The target is a secreted Streptomyces protein, or possibly one domain of it: MRFVRIHHTTVPALLLAGATLLGGPALAATGPDFQYVGQDDRVHGLTSPKGCVEAEGGGARPVTNGTRGSATLYRDPGCSGRVVGVLRPGDISQVRPYFASVRFPVTG

The starting binder is a nanobody: EVQLVESGGGLVQPGGSLRLSCTTSTSLSNILLIGWYRQAPGKQRELVASILFDGKIDYADSMKGRFTISRDNARNTVFLEMNNLTTEDTAVYYCNAYLRAGIGIIGEYWGQGTQVTVSS

Modelled complex:
């Protein structure tokens, strides 16, 4: 059973772009650069993730890797167990086996 | 808002064929992933086939060889050709799409579904 979760009308983030970009500190590329849809049918985002990160809600499909490093998807928490996929920078995957955690460069 | 309109469902005899269409209200270039799911009464919804914006296709194992997904970018339409149908293919078929900005996911959409009934 899937719920339609994202009907973003005018997102307040656009307002942040107006206010934040004009007066904010030196900007890095902000916002999620790794995303997945969880088993909870929600889009989850990670911003500049490093090391091992748990997949909140349980990782499912699609998965997008907008980071600069490879992302390794693991079946079990703590980046343990079977590797169920590897996404290079810019890769998009439809992972059918669920994943519980993702490893990014820096610690791996 | 993106709308997905399915068509092409109906009643067909075993061994028959159907072609489903899903027309989107946005250019397919704005779609990260689009495809077909189905749900039979009392069963969980399952993937049938999907196509990424770059053209990579994924089929569920049980559909491979009988079903073909394709797209017509000029008409903003994705098709599912279903051949050699059996009663086990009876289900509501749904179009599903994820809207993109770059490779980022910015929305998820479902069609209303179209009924496919395979019966003699």
């Amino acid at each position: 059973m899937r719920f339609v979760r994202i009907h973003h009308t005018t997102v307040p983030a656009l307002l942040l772009a107006g206010a934040t970009l004009l007066g904010g500190p030196a900007l890095a590329a902000t916002g999620p650069d790794f995303q997945y849809v969880g088993q909870d049918d929600r889009v989850h985002g990670l911003t500049s993730p490093k090391g091992c990160v748990e997949a909140e809600g349980g990782g499912a499909r699609p998965v997008t890797n907008g980071t600069r490093g490879s992302a390794t998807l693991y079946r079990d928490p703590g980046c343990s167990g079977r590797v169920v996929g590897v996404l290079r920078p810019g890769d998009i995957s439809q992972v059918r086996p669920y994943f519980a955690s993702v490893r990014f460069p820096v610690t791996g | 808002e993106v709308q997905l309109v399915e068509s092409g469902g109906g009643l067909v005899q075993p061994g028959g064929s159907l072609r489903l269409s899903c027309t989107t209200s946005t250019s397919l270039s704005n779609i990260l992933l689009i495809g077909w799911y189905r749900q039979a009464p009392g069963k969980q919804r399952e993937l049938v086939a999907s196509i990424l914006f770059d053209g990579k296709i994924d089929y569920a194992d049980s559909m491979k060889g009988r079903f073909t997904i394709s797209r017509d970018n000029a008409r903003n339409t994705v098709f599912l050709e279903m051949n050699n149908l059996t009663t086990e293919d009876t289900a509501v078929y749904y179009c599903n799409a994820y809207l993109r900005a770059g490779i980022g996911i910015i929305g998820e959409y479902w069609g209303q579904g179209t009924q496919v009934t395979v019966s003699s």

The site is a patch of strands and loops. The nanobody's CDR1 and CDR2 meet target P62, I92, Q94 and R96, while CDR3 reaches across Q35, V37, V43 and T64. Residues are numbered sequentially along each chain, not by an antibody scheme. Every structure and outcome here comes from computation, and none from measurement.

## E108S

Would E108S be a step backward for this binder? No, the prediction is more like standing still. This CDR3 glutamate only grazes the target's N-terminal segment and D41. Serine holds no lasting contact, so although the pose shifts, there seems little to lose. We keep the starting design.

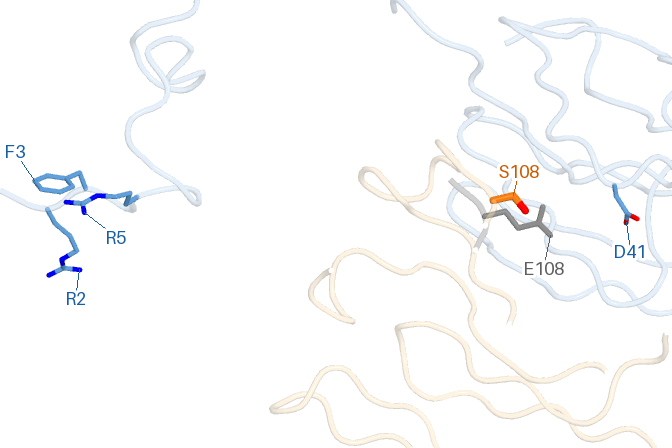
E108S near target R2, F3, R5 and D41, with the old side chain gray, the new one orange and target residues blue. Only one of the repeated predictions is pictured each time, with dashes for its possible hydrogen bonds; a bond that most other predictions lack is treated as absent in the text.

## I105Y

After I105Y, does the binder bind more or less avidly? Less avidly, the prediction says. In CDR3, isoleucine rests against target Q35, V43 and T64, with a backbone hydrogen bond to Q35. Tyrosine keeps all this and adds packing and hydrogen bonds at target V37 and P62. Yet the pose moves, perhaps to accommodate the ring, and the extra contacts bring no benefit. I105 stays.

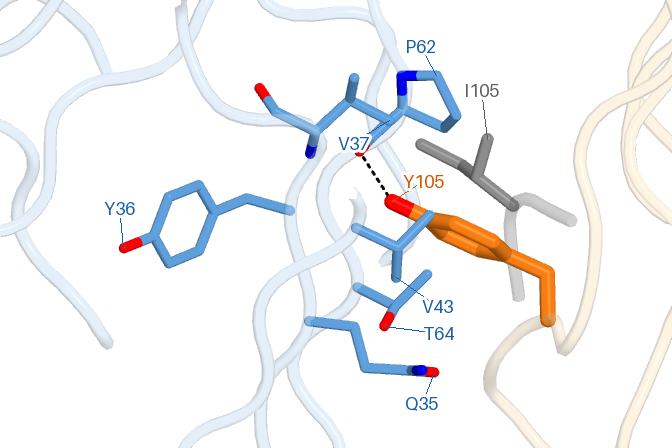
I105Y among target Q35, V37, V43, P62 and T64.

## Y109F

Is the Y109F mutant a better binder than the running best? No, they are predicted to be on par. Neither ring makes steady contact with the target from this CDR3 position, so the hydroxyl is probably dispensable. We leave Y109 alone.

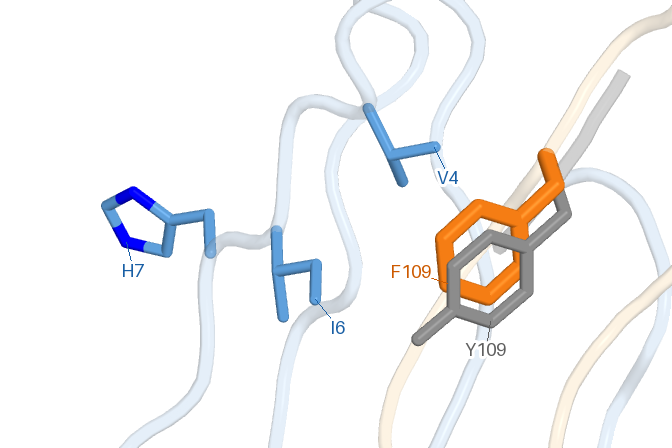
Y109F with target V4, I6 and H7.

## G104L

After G104L, how well does this binder bind? Better than before, by prediction. The CDR3 glycine hardly reaches target Q35, whereas leucine lies against it. Binder L47 also gains packing on target A60, and binder Y98 a hydrogen bond to target R61. Replacing a flexible glycine may steady the loop as well as add surface. This mutant becomes the running best.

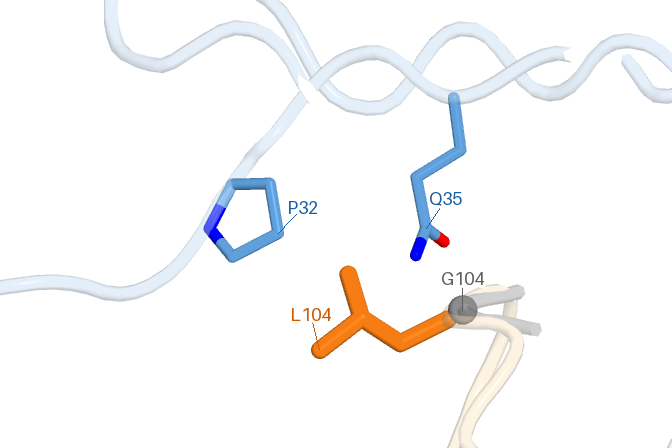
G104L beside target P32 and Q35.

## L33F

Would L33F be a step backward? No, it is a predicted step forward. The CDR1 leucine touches target P62 and Q94, while phenylalanine concentrates on P62. Aromatic rings often sit well against proline, which may be the benefit here. The pose adjusts too: binder Y37 moves from target R61 to D41, binder L52 reaches target Q94, and binder Y98 loses its new hydrogen bond. We carry F33 forward.

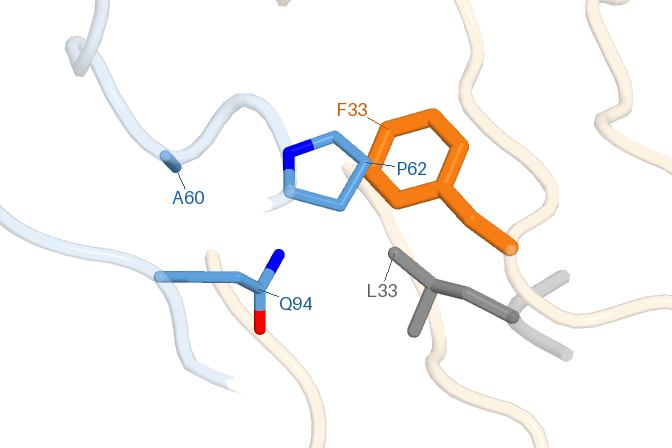
L33F with target A60, P62 and Q94.

## L52T

After L52T, is binding more or less avid? Less avid, it seems from the model. This CDR2 leucine spans target I92 and Q94. Threonine retains only I92, and the pose shifts. A shorter, more polar side chain probably covers this surface less well, so L52 remains.

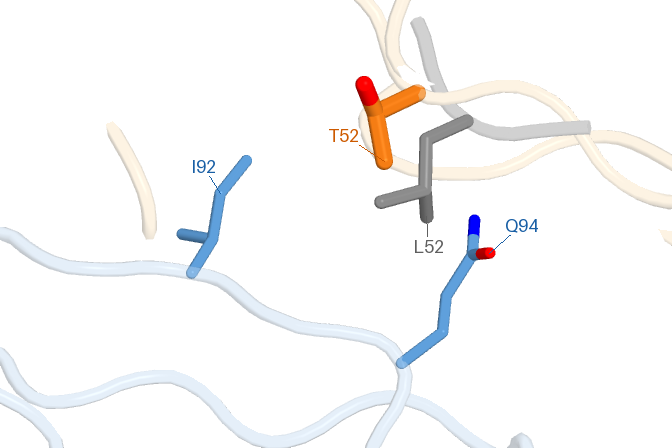
L52T next to target I92 and Q94.

## Y59F

Does Y59F make a better binder than the running best? No, the two are computed to be level. This CDR2 residue hydrogen-bonds to target R96 through its backbone, which phenylalanine does equally, despite a shift in pose. The mutation is not kept.

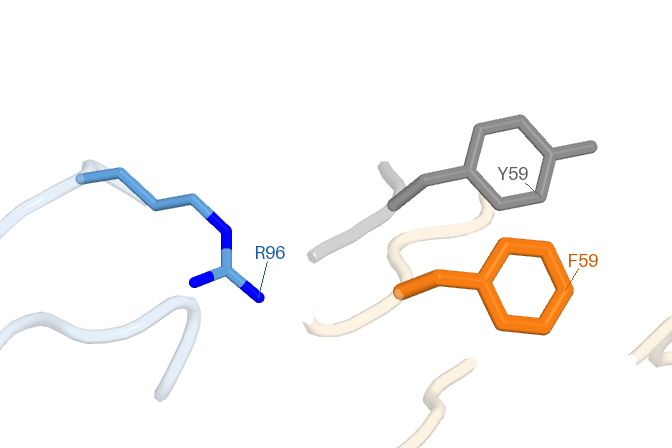
Y59F beside target R96.

## I105Y with F33 and L104

With I105Y in the current design, how well does it bind? Far less well than before, the model says. Tyrosine preserves isoleucine's contacts with target Q35 and V43 and adds Y36, P62 and T64. But the pose shifts, binder L32 leaves target I92, and binder K64 approaches the likewise positive target R96. A bulky ring here may unsettle distant parts of the interface. We keep isoleucine.

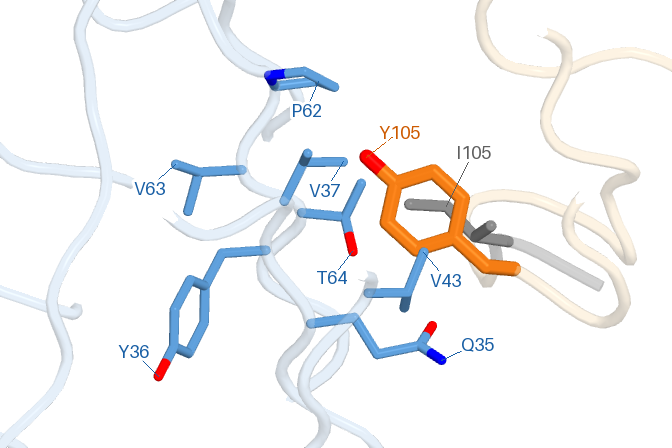
I105Y surrounded by target Q35, Y36, V43, P62 and T64.

## E108I

Would E108I set this binder back? No, predicted binding stays about where it was. Glutamate now lies against target V43, and isoleucine does the same. Binder W110 gains contact with target D41, while a few contacts elsewhere lapse. The negative charge appears unnecessary in this design, but the running best is unchanged.

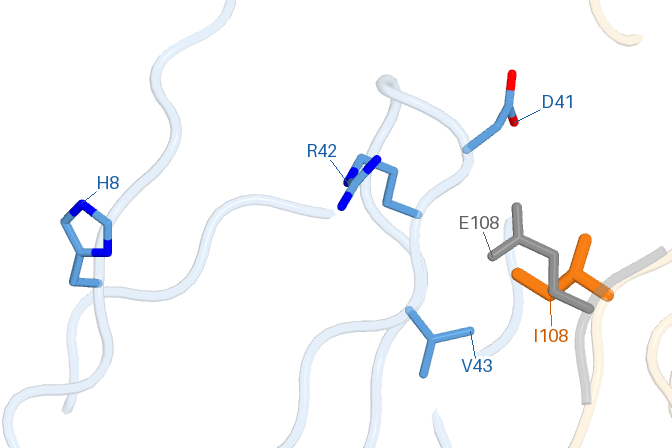
E108I near target D41, R42 and V43.

## Y98L

After Y98L, does the binder hold the target more or less avidly? More avidly, according to the prediction. The CDR3 tyrosine touches target V37, V43 and P62, and leucine only V43. As the pose shifts, binder E108 gains a hydrogen bond to the V43 backbone and binder W110 settles against target D41, although binder I103 loses its bond to target T64. The smaller side chain may let the nanobody seat better along this strand. L98 joins the running best.

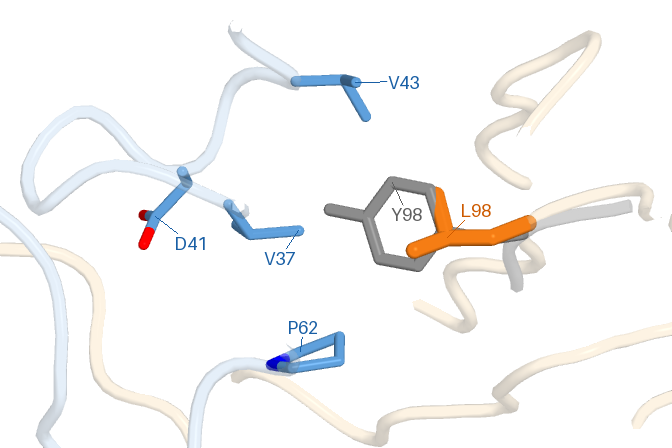
Y98L with target V37, D41, V43 and P62.

## L104V

Is the L104V mutant an improvement on the running best? No, they are on par in the prediction. Leucine by now only brushes target P32 and Q35, and valine brushes Q35. This fits the idea that the earlier gain owed something to replacing glycine, whatever the exact side chain. We retain L104.

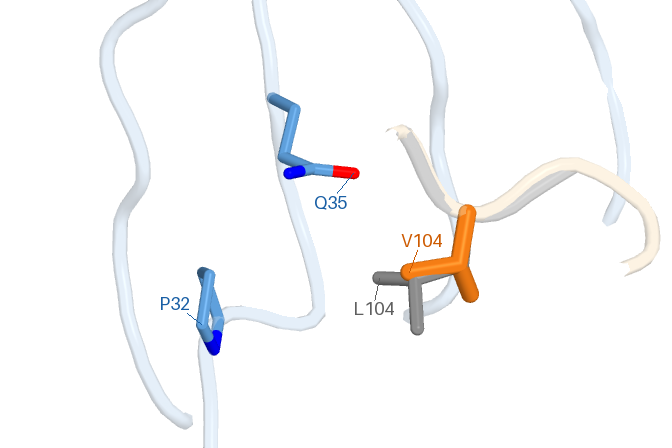
L104V beside target P32 and Q35.

## I105R

After I105R, how well does this binder bind? Much less well, by prediction. Arginine gives up isoleucine's backbone hydrogen bond to target Q35 and its packing on Q35 and V43, touching target G31 instead. The pose moves, and binder L32 and L47 lose their holds. A long, charged side chain seems a poor match for a spot suited to compact, nonpolar packing. It is discarded.

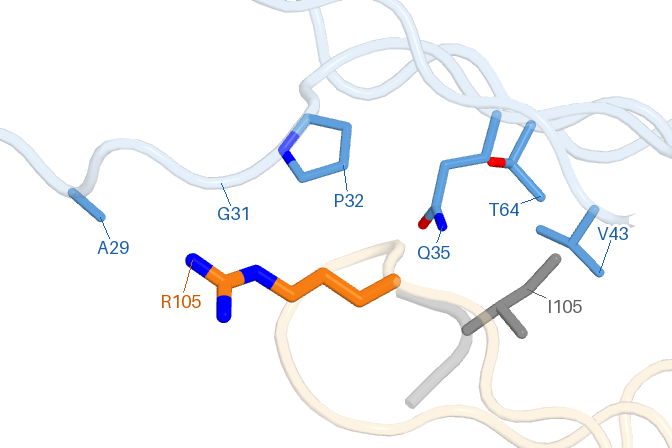
I105R with target G31, Q35, V43 and T64.

## L52I

Would L52I be a step backward? No, the model shows no real movement either way. Both isomers lie against target Q94, suggesting that nonpolar bulk matters more here than where the chain branches. Leucine stays.

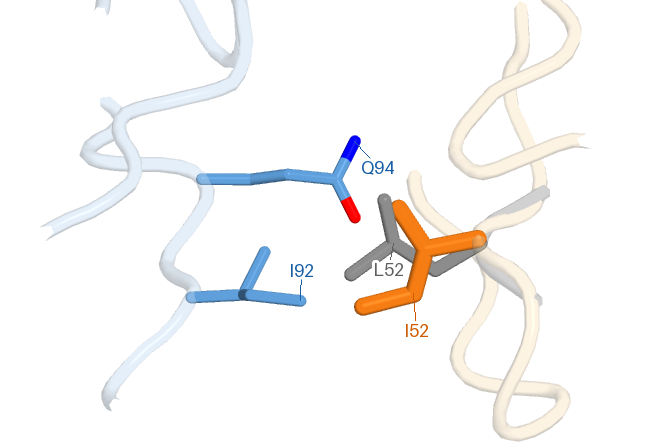
L52I next to target I92 and Q94.

## Y59Q

After Y59Q, is the binder more or less avid? Apparently neither, as predicted binding looks unchanged. Glutamine preserves the backbone hydrogen bond to target R96, so even the ring seems optional. Binder L32 slips off target I92 without evident cost. We stay with Y59.

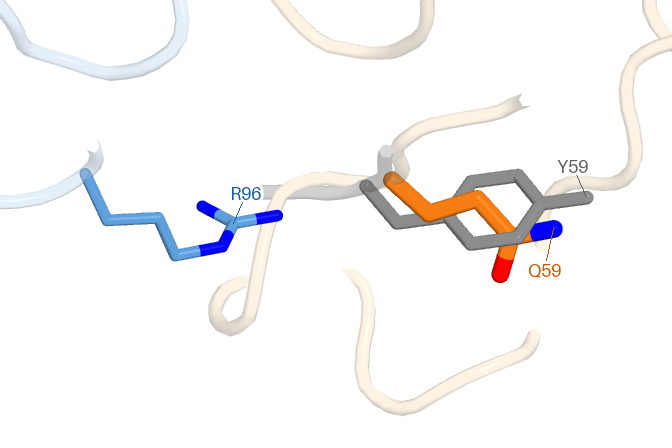
Y59Q beside target R96.

## E108K

Does the E108K mutant outdo the running best? No, it is predicted to be a far poorer binder. Glutamate packs against target V43 and hydrogen-bonds to its backbone. Lysine still touches V43 but bonds to target D41 instead, adding a salt bridge there. The pose shifts, and binder Y37, L47 and L98 lose contacts with target D41, A60 and V43, respectively. Since serine and isoleucine were tolerated in earlier designs, the trouble may be the positive charge pulling the binder out of place. E108 is retained.

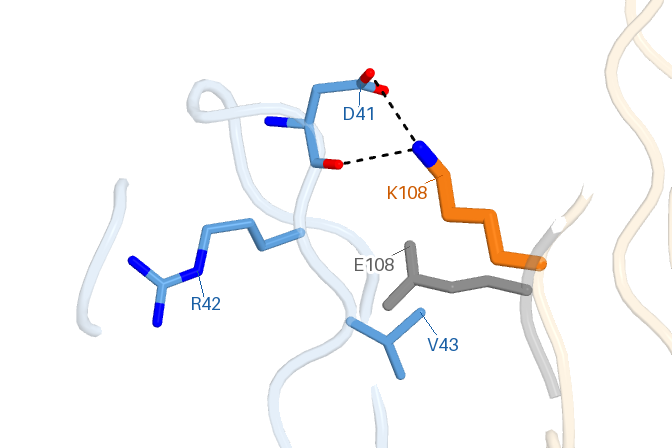
E108K near target D41, R42 and V43.

## L32I

After L32I, how well does the binder bind? Less well than before, the model suggests. Both side chains rest on target I92 from CDR1, so the contacts do not explain the loss. Isoleucine's branch near the backbone might suit the loop less well. We keep L32.

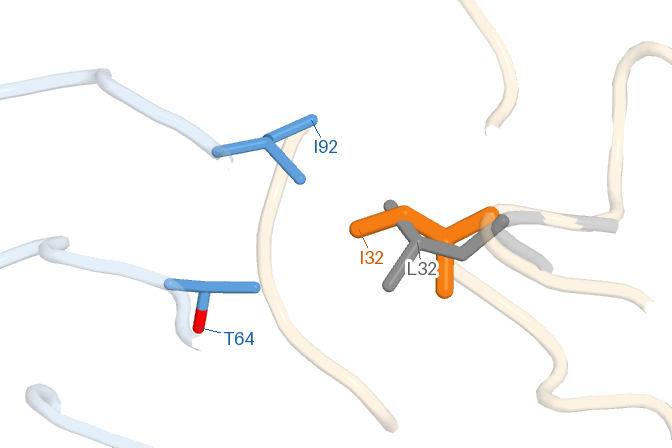
L32I with target T64 and I92.

## L52S

Would L52S be a step backward? Yes, predicted binding worsens. Serine loses leucine's contact with target Q94 and scarcely reaches I92. The pose shifts, bringing binder F33 onto target I92, S93 and Q94, while binder Y37, L47 and L98 lose contacts. As with threonine, a small polar residue seems unable to fill this space, and we keep leucine.

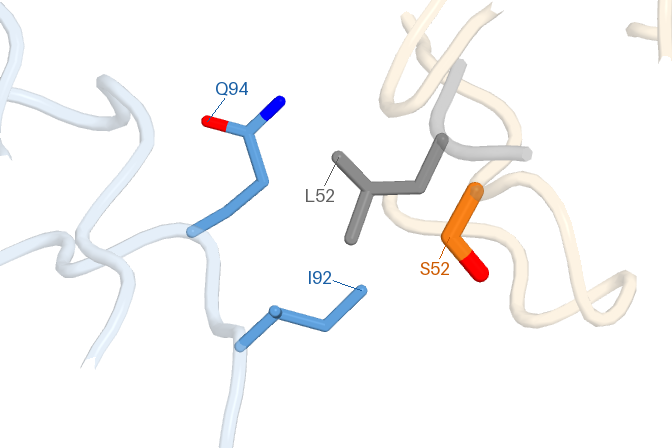
L52S next to target I92 and Q94.

## What this target wants

The best design overall carries L33F/Y98L/G104L. It is predicted to bind far better than the start, with a confidently modelled interface: EVQLVESGGGLVQPGGSLRLSCTTSTSLSNILFIGWYRQAPGKQRELVASILFDGKIDYADSMKGRFTISRDNARNTVFLEMNNLTTEDTAVYYCNALLRAGILIIGEYWGQGTQVTVSS

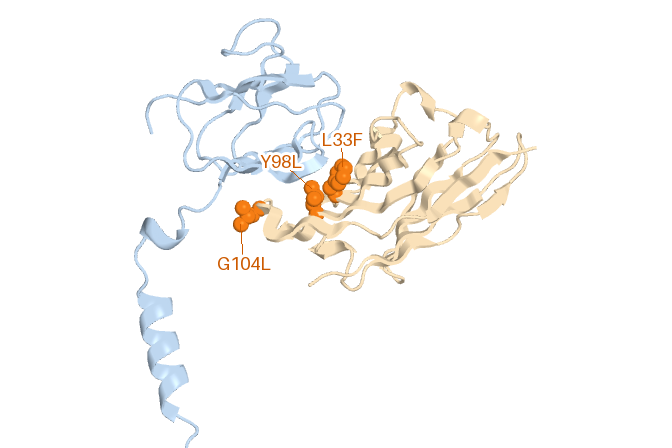
The final complex, with the target pale blue, the binder pale orange and the side chains that differ from the start as orange spheres.

The predictions favor well-fitted nonpolar side chains over much of this site. In CDR3, they favor isoleucine at 105 against target Q35 and V43, leucine over tyrosine at 98, and leucine or valine at 104 in place of glycine. In CDR1, they favor phenylalanine at 33 on target P62 and leucine at 32 on target I92. Binder position 52 does best with leucine or isoleucine against target Q94.

Several other contacts stand in the final model, though no mutation tests them. Binder F53 and I103 cover target I92, and binder S50 hydrogen-bonds to target Q94. Binder D58 and D61 form salt bridges with target R96, and binder R45 forms one with target D41, which framework Y37 and W110 also touch. Binder position 59, which bonds through its backbone, and position 109 tolerate the substitutions tried.

The predictions argue against tyrosine or arginine at binder position 105, small polar residues at 52, isoleucine at 32 and lysine at 108. Here an added contact, even a salt bridge, can come with weaker predicted binding, so judge each mutation by how the whole interface sits afterward.